# Shaping a minibinder against the K structural protein

The target, the K structural protein: MDEPDYKPNVTLDISKFTQGTHYPNGYIPSGTAIGKLTSGGLFGPYDDTKSDGTQTLYGYTYGDVRAVRQNGTVATKVGTGAVVSGAVSVSKLPFSSGAGAVDANGKADTPTIRYEA

The starting design, a 78-residue minibinder: MSPEIEALLESLRGKSLDEVFQILAQDPRVDEIQPPYDEDGRRVVVTVYFLDDNGNPSDDDVAILDFVLRDGIYYNVN

A model of the two together, with the target as the first chain:
Amino acid sequence: MDEPDYKPNVTLDISKFTQGTHYPNGYIPSGTAIGKLTSGGLFGPYDDTKSDGTQTLYGYTYGDVRAVRQNGTVATKVGTGAVVSGAVSVSKLPFSSGAGAVDANGKADTPTIRYEA
Amino acid sequence: MSPEIEALLESLRGKSLDEVFQILAQDPRVDEIQPPYDEDGRRVVVTVYFLDDNGNPSDDDVAILDFVLRDGIYYNVN
């Protein structure tokens, strides 16, 4: 089955992200690795050490996500697109380690993605 | 989310992105509309925050609006 480019929409649970790490400037950058939480259908940063569902890489955020609202408070939920197929340049991803960064196990979770340097 | 806000959200189904923004920008119950976040112009999801019943900002009164591209225009599909 040939399908056009597919970018599903996802809802991030901002409480799963860390302000000083993931959105020090108020936004979660494009290319953040995410996983689907087992409860509630929301998404958090991919983290191979977890057991809440985010230990399985779902894909990458598409575009920057505003985590801090205009009134200065941290959002609870924010919607965004996700990359779940196609090509991903590892050197251009915003995070290289820790939660939100792809690793070997995450690459194995995403056979529909071709990883490039 | 109140039944009245749910009815508003249901009324948006099938409307274009521009129409939805126009409607929501005029509704006094809307606290904040996050535009599609976009370095490159490619996001198709909108997050809307509503005021609570007392007119105060709320962390829990949030809607995620999905849009599908059709003939160059994004339409709400929720």

Three binder strands and a loop meet the site. Binder Asp31 and Glu32 form salt bridges with target Arg69, while binder Tyr49 and Thr47 hydrogen-bond to the target backbone at Lys77 and Gly79, respectively. Binder Val45 and Ile64 supply nonpolar packing nearby.

Every structure and outcome here is computed, and none has been confirmed by experiment. Mutations are always in the binder, and each variant is compared with the working design, the best so far.

## The strands facing target Arg69 and Gly79

Problem: Binder Glu32 pairs with target Arg69 and bonds to the backbone of Gln70, while binder Arg43 has no steady contact. What happens to predicted binding with E32Q+R43W?

Solution: It weakens, and no reliable pose emerges. Losing the salt bridge is a plausible cause, though the bulky tryptophan could also contribute.

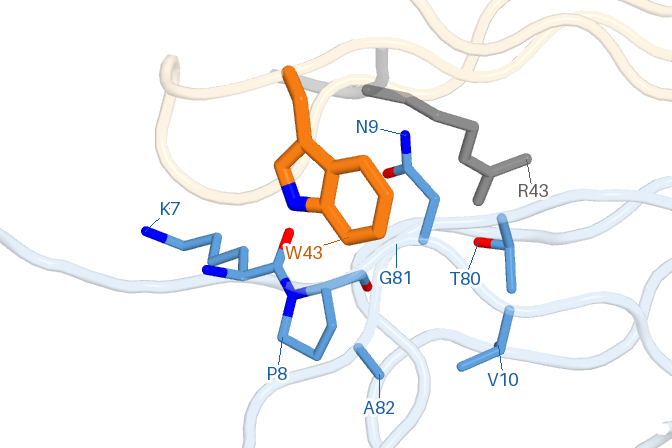
R43W overlaid on the earlier pose, with the old side chain gray, the new one orange and target residues including Lys7, Asn9 and Thr80 blue. Each close-up shows one of several predicted models, with close polar atoms joined by dashes; the discussion ignores those that don't recur across predictions.

Problem: Binder Tyr37 rests against target Asp64 and Val65. Is E32S+Y37F, which also replaces the partner of target Arg69, predicted to outperform the working design?

Solution: No, it underperforms, and its placement is uncertain. Both variants that neutralize position 32 lose ground, suggesting that the charge matters, although neither isolates it.

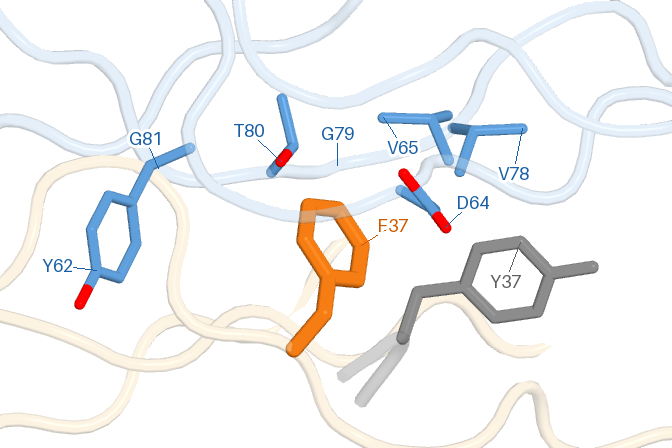
Y37F overlaid on the earlier pose, near target Tyr62, Asp64 and Val65.

Problem: Binder Val44 grazes target Asn9, and binder Ile64 contacts target Thr11, Val78 and Gly79. Can V44I+I64L be regarded as beneficial for modelled engagement?

Solution: No, it is detrimental, leaving no dependable pose. Both mutations preserve hydrophobicity, so side-chain shape may matter on these strands.

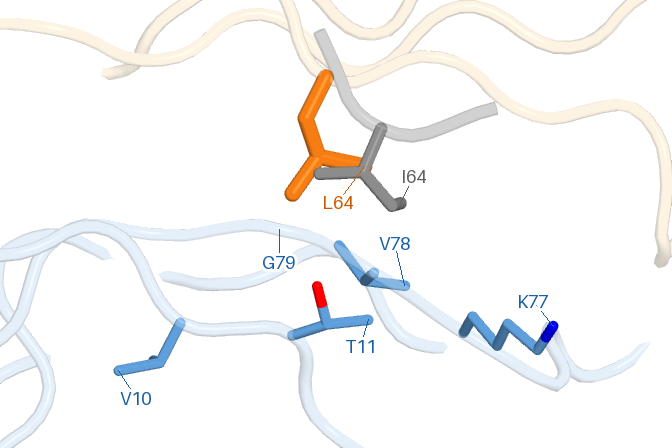
I64L beside target Thr11, Val78 and Gly79.

Problem: Binder Val45 touches target Asn9, Gly79 and Thr80, binder Tyr49 engages target Arg69 and Lys77, and binder Arg42 lacks a steady partner. Does R42I+V45N+Y49E make a better predicted binder?

Solution: No, a worse one, with no convincing placement. Exchanging two packing residues for polar ones probably removes useful nonpolar surface.

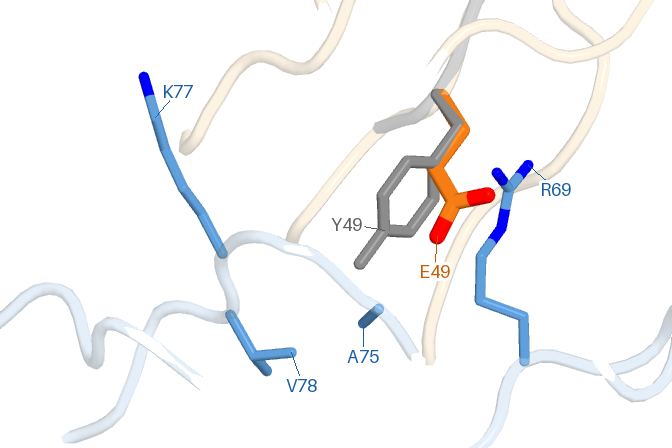
Y49E overlaid on the earlier pose, near target Arg69 and Lys77.

Problem: Binder Arg42 and Arg43 make no lasting contacts, whereas binder Tyr49 lies against target Arg69. What happens to predicted binding with R42D+R43A+Y49H?

Solution: It gets weaker, and the pose is unresolved. Histidine may be too short to reach the backbone of target Lys77, but the two charge changes cloud that reading.

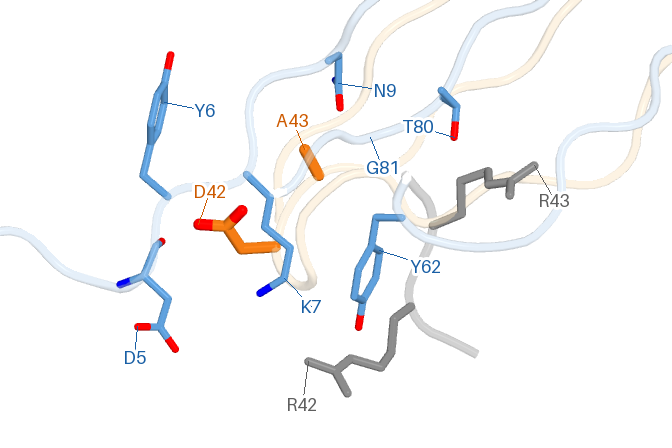
R42D+R43A overlaid on the earlier pose, near target Asp5, Lys7 and Tyr62.

## The loop between the binder's first two strands

Problem: Binder Arg42 sits in a loop without a steady target partner. Is R42L alone expected to outperform the working design?

Solution: Yes, by a wide margin, and it is carried forward. Leu42 settles against target Asp5, perhaps adding a foothold at the edge of the site. That contact alone hardly explains so large a gain.

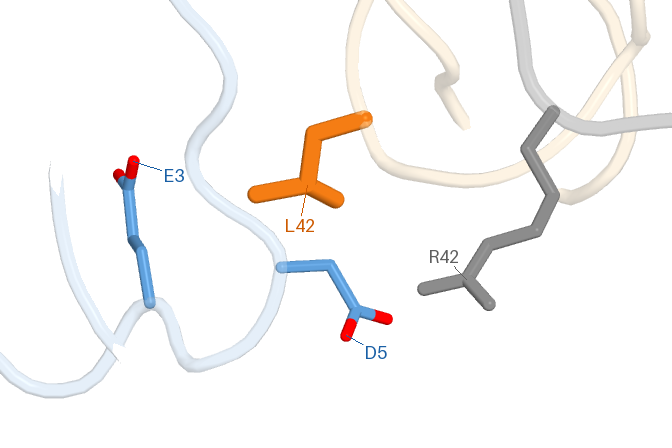
R42L near target Glu3 and Asp5, with the old binder overlaid on the new pose.

Problem: Binder Asp38 only brushes target Tyr62, and binder Glu39 has no regular contact. Can D38G+E39F be regarded as beneficial for predicted engagement?

Solution: No, it is strongly detrimental. Phe39 meets target Lys7 and Tyr62, but binder Asp40 loses its hydrogen bond to that tyrosine, and binder Ile64 leaves target Val78. The ring may be accommodated at the expense of the surrounding fit.

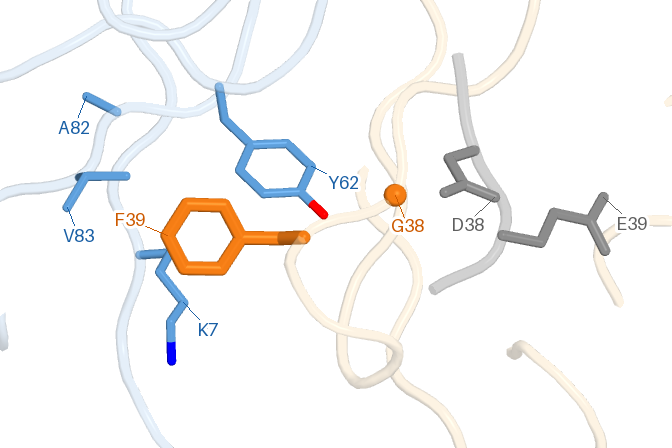
D38G+E39F near target Lys7 and Tyr62, with the old binder overlaid on the new pose.

Problem: Binder Val62 leans on target Lys77. Does changing it along with the same loop pair, as D38G+E39F+V62M, make a better predicted binder?

Solution: No, a worse one. Met62 reaches target Thr11, Val78 and Gly79, but Phe39 finds no steady partner, and binder Val45 loses target Asn9 and Gly79. The new packing seems to displace the old.

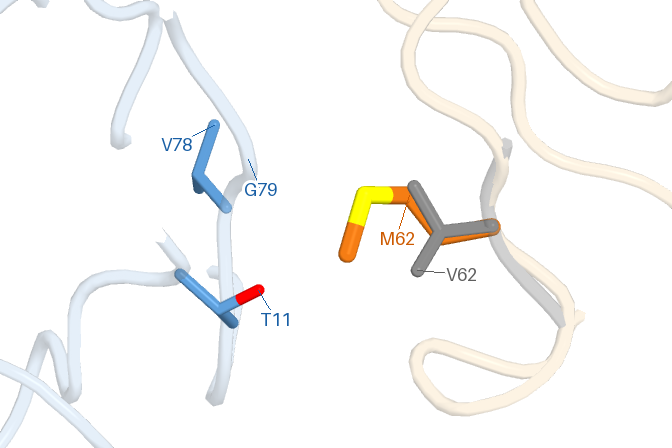
V62M near target Thr11, Val78 and Gly79, with the old binder overlaid on the new pose.

## The middle of the site, from target Arg66 to Gly79

Problem: Binder Gln34 lies against target Arg66, and binder Thr47 bonds to the backbone of target Gly79. What happens to modelled binding with Q34M+T47D?

Solution: It gets much weaker, with no trustworthy pose. Burying an aspartate against backbone could be costly, but this pair cannot tell us which mutation is responsible.

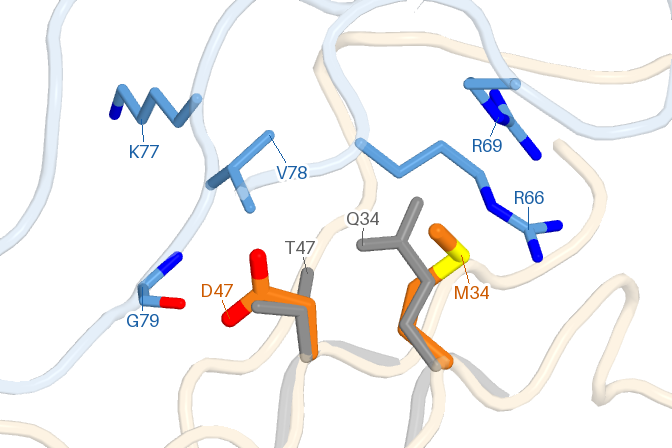
Q34M+T47D overlaid on the earlier pose, near target Arg66, Arg69 and Gly79.

Problem: Binder Asp31 pairs with target Arg69, and binder Asp59 holds target Thr76 through packing and a backbone hydrogen bond. Is D31E+D59E predicted to outperform the working design?

Solution: No, it underperforms. Those contacts survive and Glu31 adds a hydrogen bond to target Asn71, but binder Ser58 loses its backbone bond to target Arg69. The longer acids may fit less snugly despite carrying the same charge.

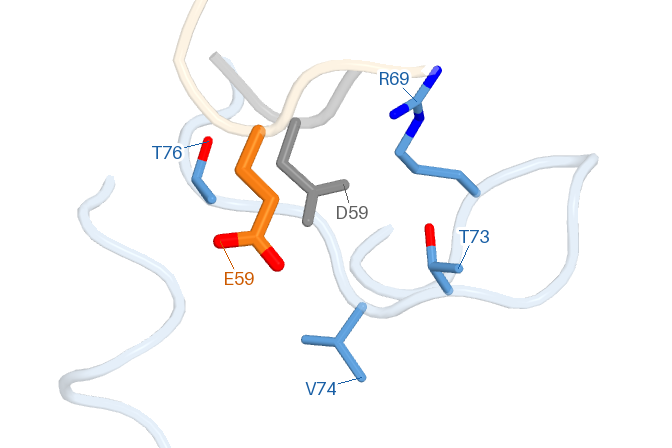
D59E beside target Arg69 and Thr76.

Problem: Binder Gln34 touches target Arg66, while binder Pro36 has no steady contact. Can Q34M+P36M be regarded as beneficial for predicted engagement?

Solution: Yes, it is beneficial, and both mutations join the working design. The pose shifts: Met34 contacts target Arg66, Arg69 and Val78, and Met36 contacts target Val65, Arg66 and Val78. Binder Glu39 gains hydrogen bonds to target Ser30 and, backbone to backbone, Tyr62. Flexible methionines plausibly suit this surface of valines and arginine stems, and removing proline may free the strand to adjust.

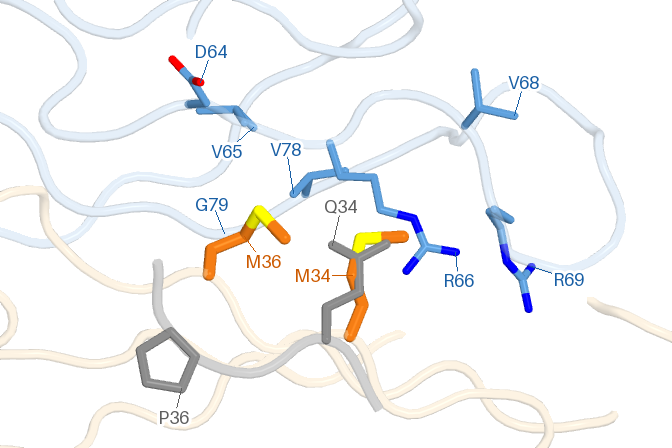
Q34M+P36M among target Val65, Arg66, Arg69 and Val78.

Problem: Binder Thr47 still bonds to the backbone of target Gly79. Does T47D alone make a better predicted binder?

Solution: No, a far worse one, which cannot be placed reliably. Here the mutation is isolated. A neutral hydroxyl probably suits this spot because a carboxylate pays much more to shed its water.

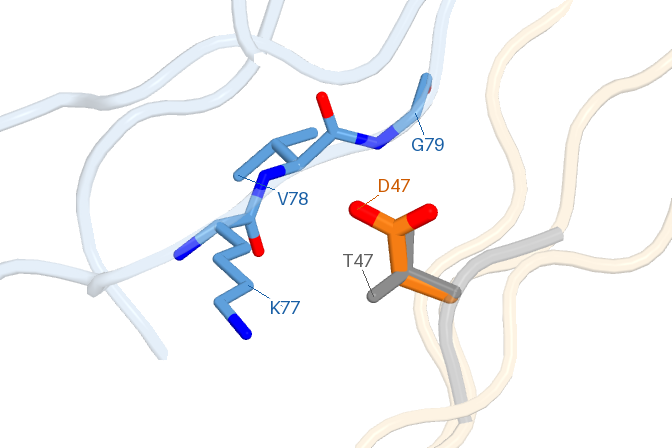
T47D overlaid on the earlier pose, near target Lys77, Val78 and Gly79.

Problem: Binder Asp38 now rests on target Tyr62, binder Thr47 bonds to target Gly79, and binder Val62 only skims target Lys77. What happens to predicted binding with D38G+T47D+V62M?

Solution: It weakens. Asp47 keeps the backbone bond and Met62 reaches target Val78 and Gly79, but Gly38 scarcely meets the tyrosine. Binder Met36 trades target Arg66 and Val78 for Gly63 and Asp64. Keeping a hydrogen bond may not repay the cost of burying a charge.

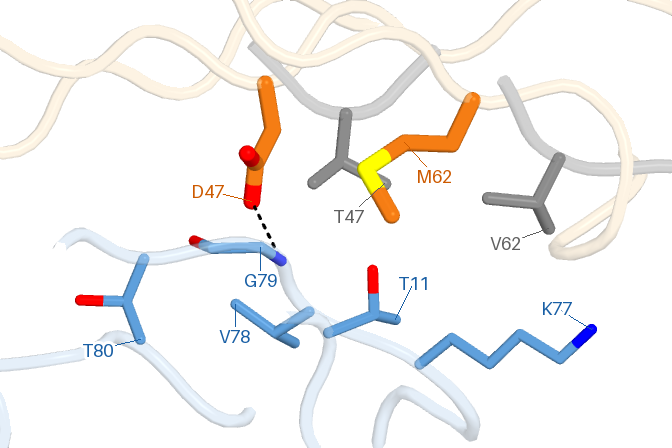
T47D+V62M near target Thr11, Val78 and Gly79.

## The flanks at target Tyr62 and Lys77

Problem: Binder Glu39 bonds to target Ser30 and Tyr62, and binder Thr47 to target Gly79, while Phe21, in a binder helix, has no steady contact. Is F21R+E39F+T47D expected to outperform the working design?

Solution: No, it falls far short. Phe39 touches the tyrosine but loses both hydrogen bonds, Asp47 retains its bond, and Arg21 finds no partner. The lost bonds, the charge at 47 or a disturbed helix could each contribute.

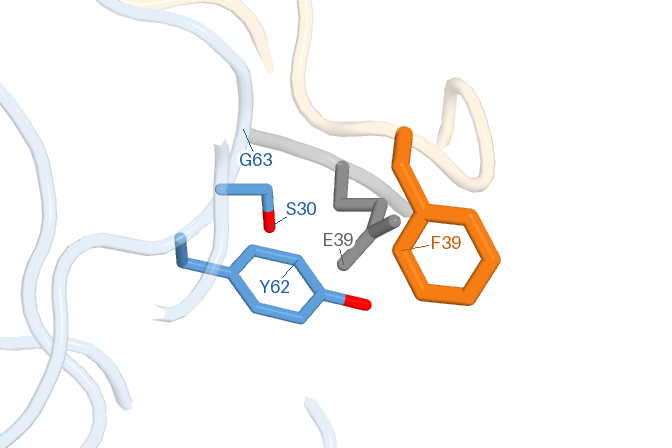
E39F beside target Ser30, Tyr62 and Gly63.

Problem: Binder Glu6 and Ile33 lack steady contacts, while binder Asp38 lies against target Tyr62. Can E6L+I33V+D38G be regarded as beneficial for modelled engagement?

Solution: No, it is detrimental. Leu6 and Val33 stay unengaged, and Gly38 only grazes the tyrosine. Binder Glu39 loses its backbone pairing with that residue, and binder Asp40 swaps a side-chain bond to it for a backbone one. Glycine may loosen the loop in this setting.

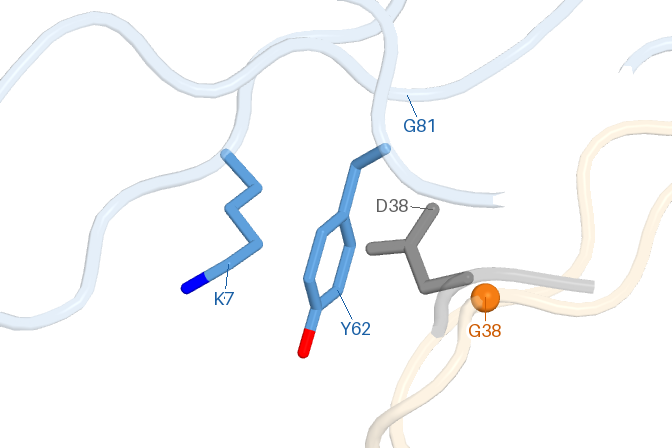
D38G near target Lys7, Tyr62 and Gly81.

Problem: Binder Asp38 and Glu39 both touch target Tyr62, Glu39 also bonds to target Ser30, and binder Val62 brushes target Lys77. Does D38G+E39F+V62M make the present working design a better predicted binder?

Solution: Yes, it does, and all three are carried forward. Phe39 gives up the serine but keeps both packing and backbone pairing with target Tyr62. Met62 contacts target Thr11 and Lys77, and binder Met36 moves onto target Tyr62 and Gly63. This same trio lost before Q34M+P36M, so the shifted pose probably lets it fit.

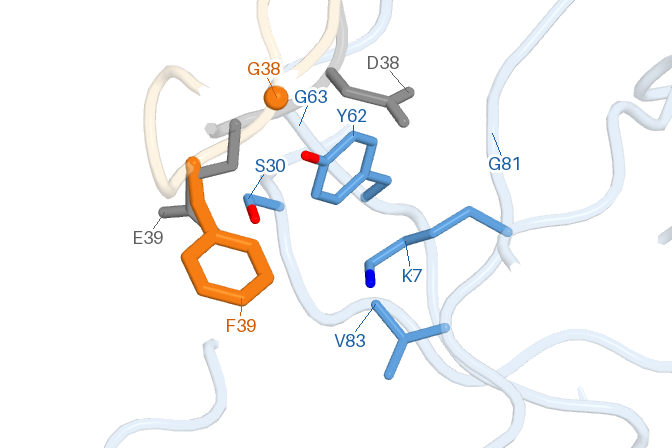
D38G+E39F near target Ser30, Tyr62 and Gly63.

Problem: Binder Phe39 and Asp40 both touch and hydrogen-bond to target Tyr62, and binder Asp60 forms a salt bridge with target Lys77. What happens to predicted binding with F39L+D40L+D60S?

Solution: It gets much weaker. Leu39 still engages the tyrosine, but Leu40 hardly reaches it, binder Arg43 lets go of it, and Ser60 loses the salt bridge. The polar contacts on these flanks probably matter, though their shares cannot be separated.

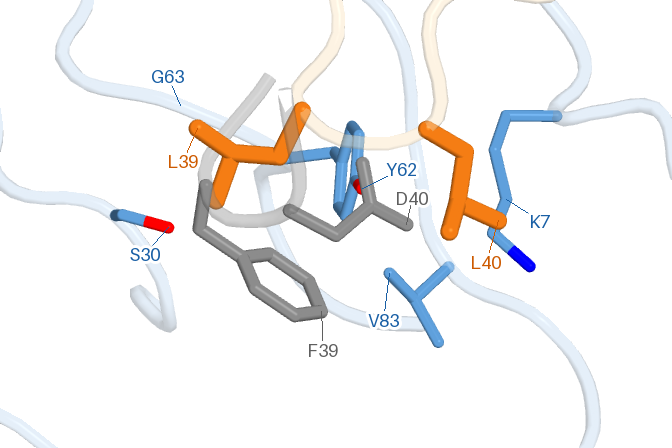
F39L+D40L near target Lys7, Tyr62 and Gly63.

Problem: Binder Tyr49 lies against target Arg69 and bonds to the backbone of target Lys77. Is Y49Q predicted to outperform the working design?

Solution: No, it underperforms badly. Gln49 merely grazes the arginine and loses the backbone bond, while binder Met34 parts from target Arg69 and Val78. Tyrosine appears to supply a combination of broad ring and far-reaching hydroxyl that glutamine, glutamate and histidine all lack.

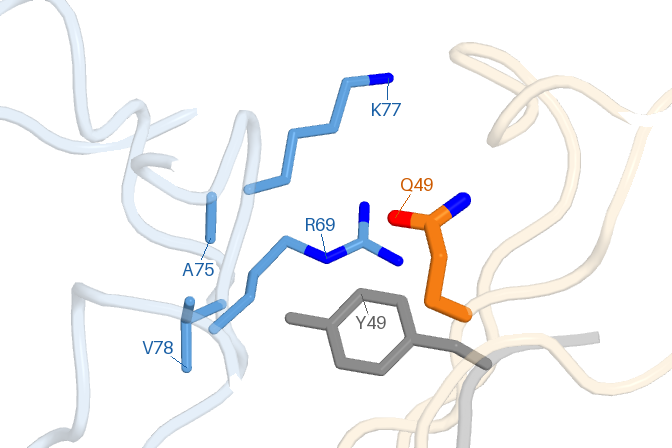
Y49Q beside target Arg69, Lys77 and Val78.

## The whole interface

The best design carries Q34M+P36M+D38G+E39F+R42L+V62M. It is predicted to bind far better than the starting design, with a confidently modelled interface.

Its sequence: MSPEIEALLESLRGKSLDEVFQILAQDPRVDEIMPMYGFDGLRVVVTVYFLDDNGNPSDDDMAILDFVLRDGIYYNVN

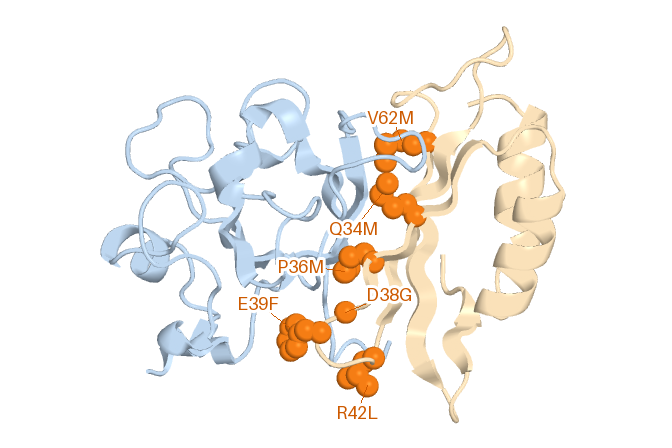
The final complex, with the target pale blue, the binder pale orange and side chains that differ from the start as orange spheres.

What does this target want from a binder? The predictions favor acids facing its basic residues: binder Asp31, Glu32 and Asp59 around target Arg69, and binder Asp60 opposite target Lys77. Along the target backbone they favor tyrosine at binder position 49 and small, neutral threonine at 47, each supported by a single-mutation variant. Binder Val45 and Ile64 add nonpolar packing nearby, and binder Asp66 hydrogen-bonds to target Asn9.

They also favor flexible, nonpolar methionines at binder positions 34 and 36, introduced together. With that pair present, Gly38, Phe39 and Met62 help as a group, leaving binder Phe39, Asp40 and Arg43 gathered around target Tyr62. Leucine is strongly favored over arginine at binder position 42, although it is not among the final contacts.

The predictions argue against aspartate at 47 and against giving up Tyr49. Less directly, since these changes came in combinations, they discourage neutralizing the binder's acids at 32, 40 and 60, lengthening those at 31 and 59, and reshaping the branched residues at 44 and 64. Above all in the loop facing target Tyr62, they favor new packing that preserves the hydrogen bonds to that residue.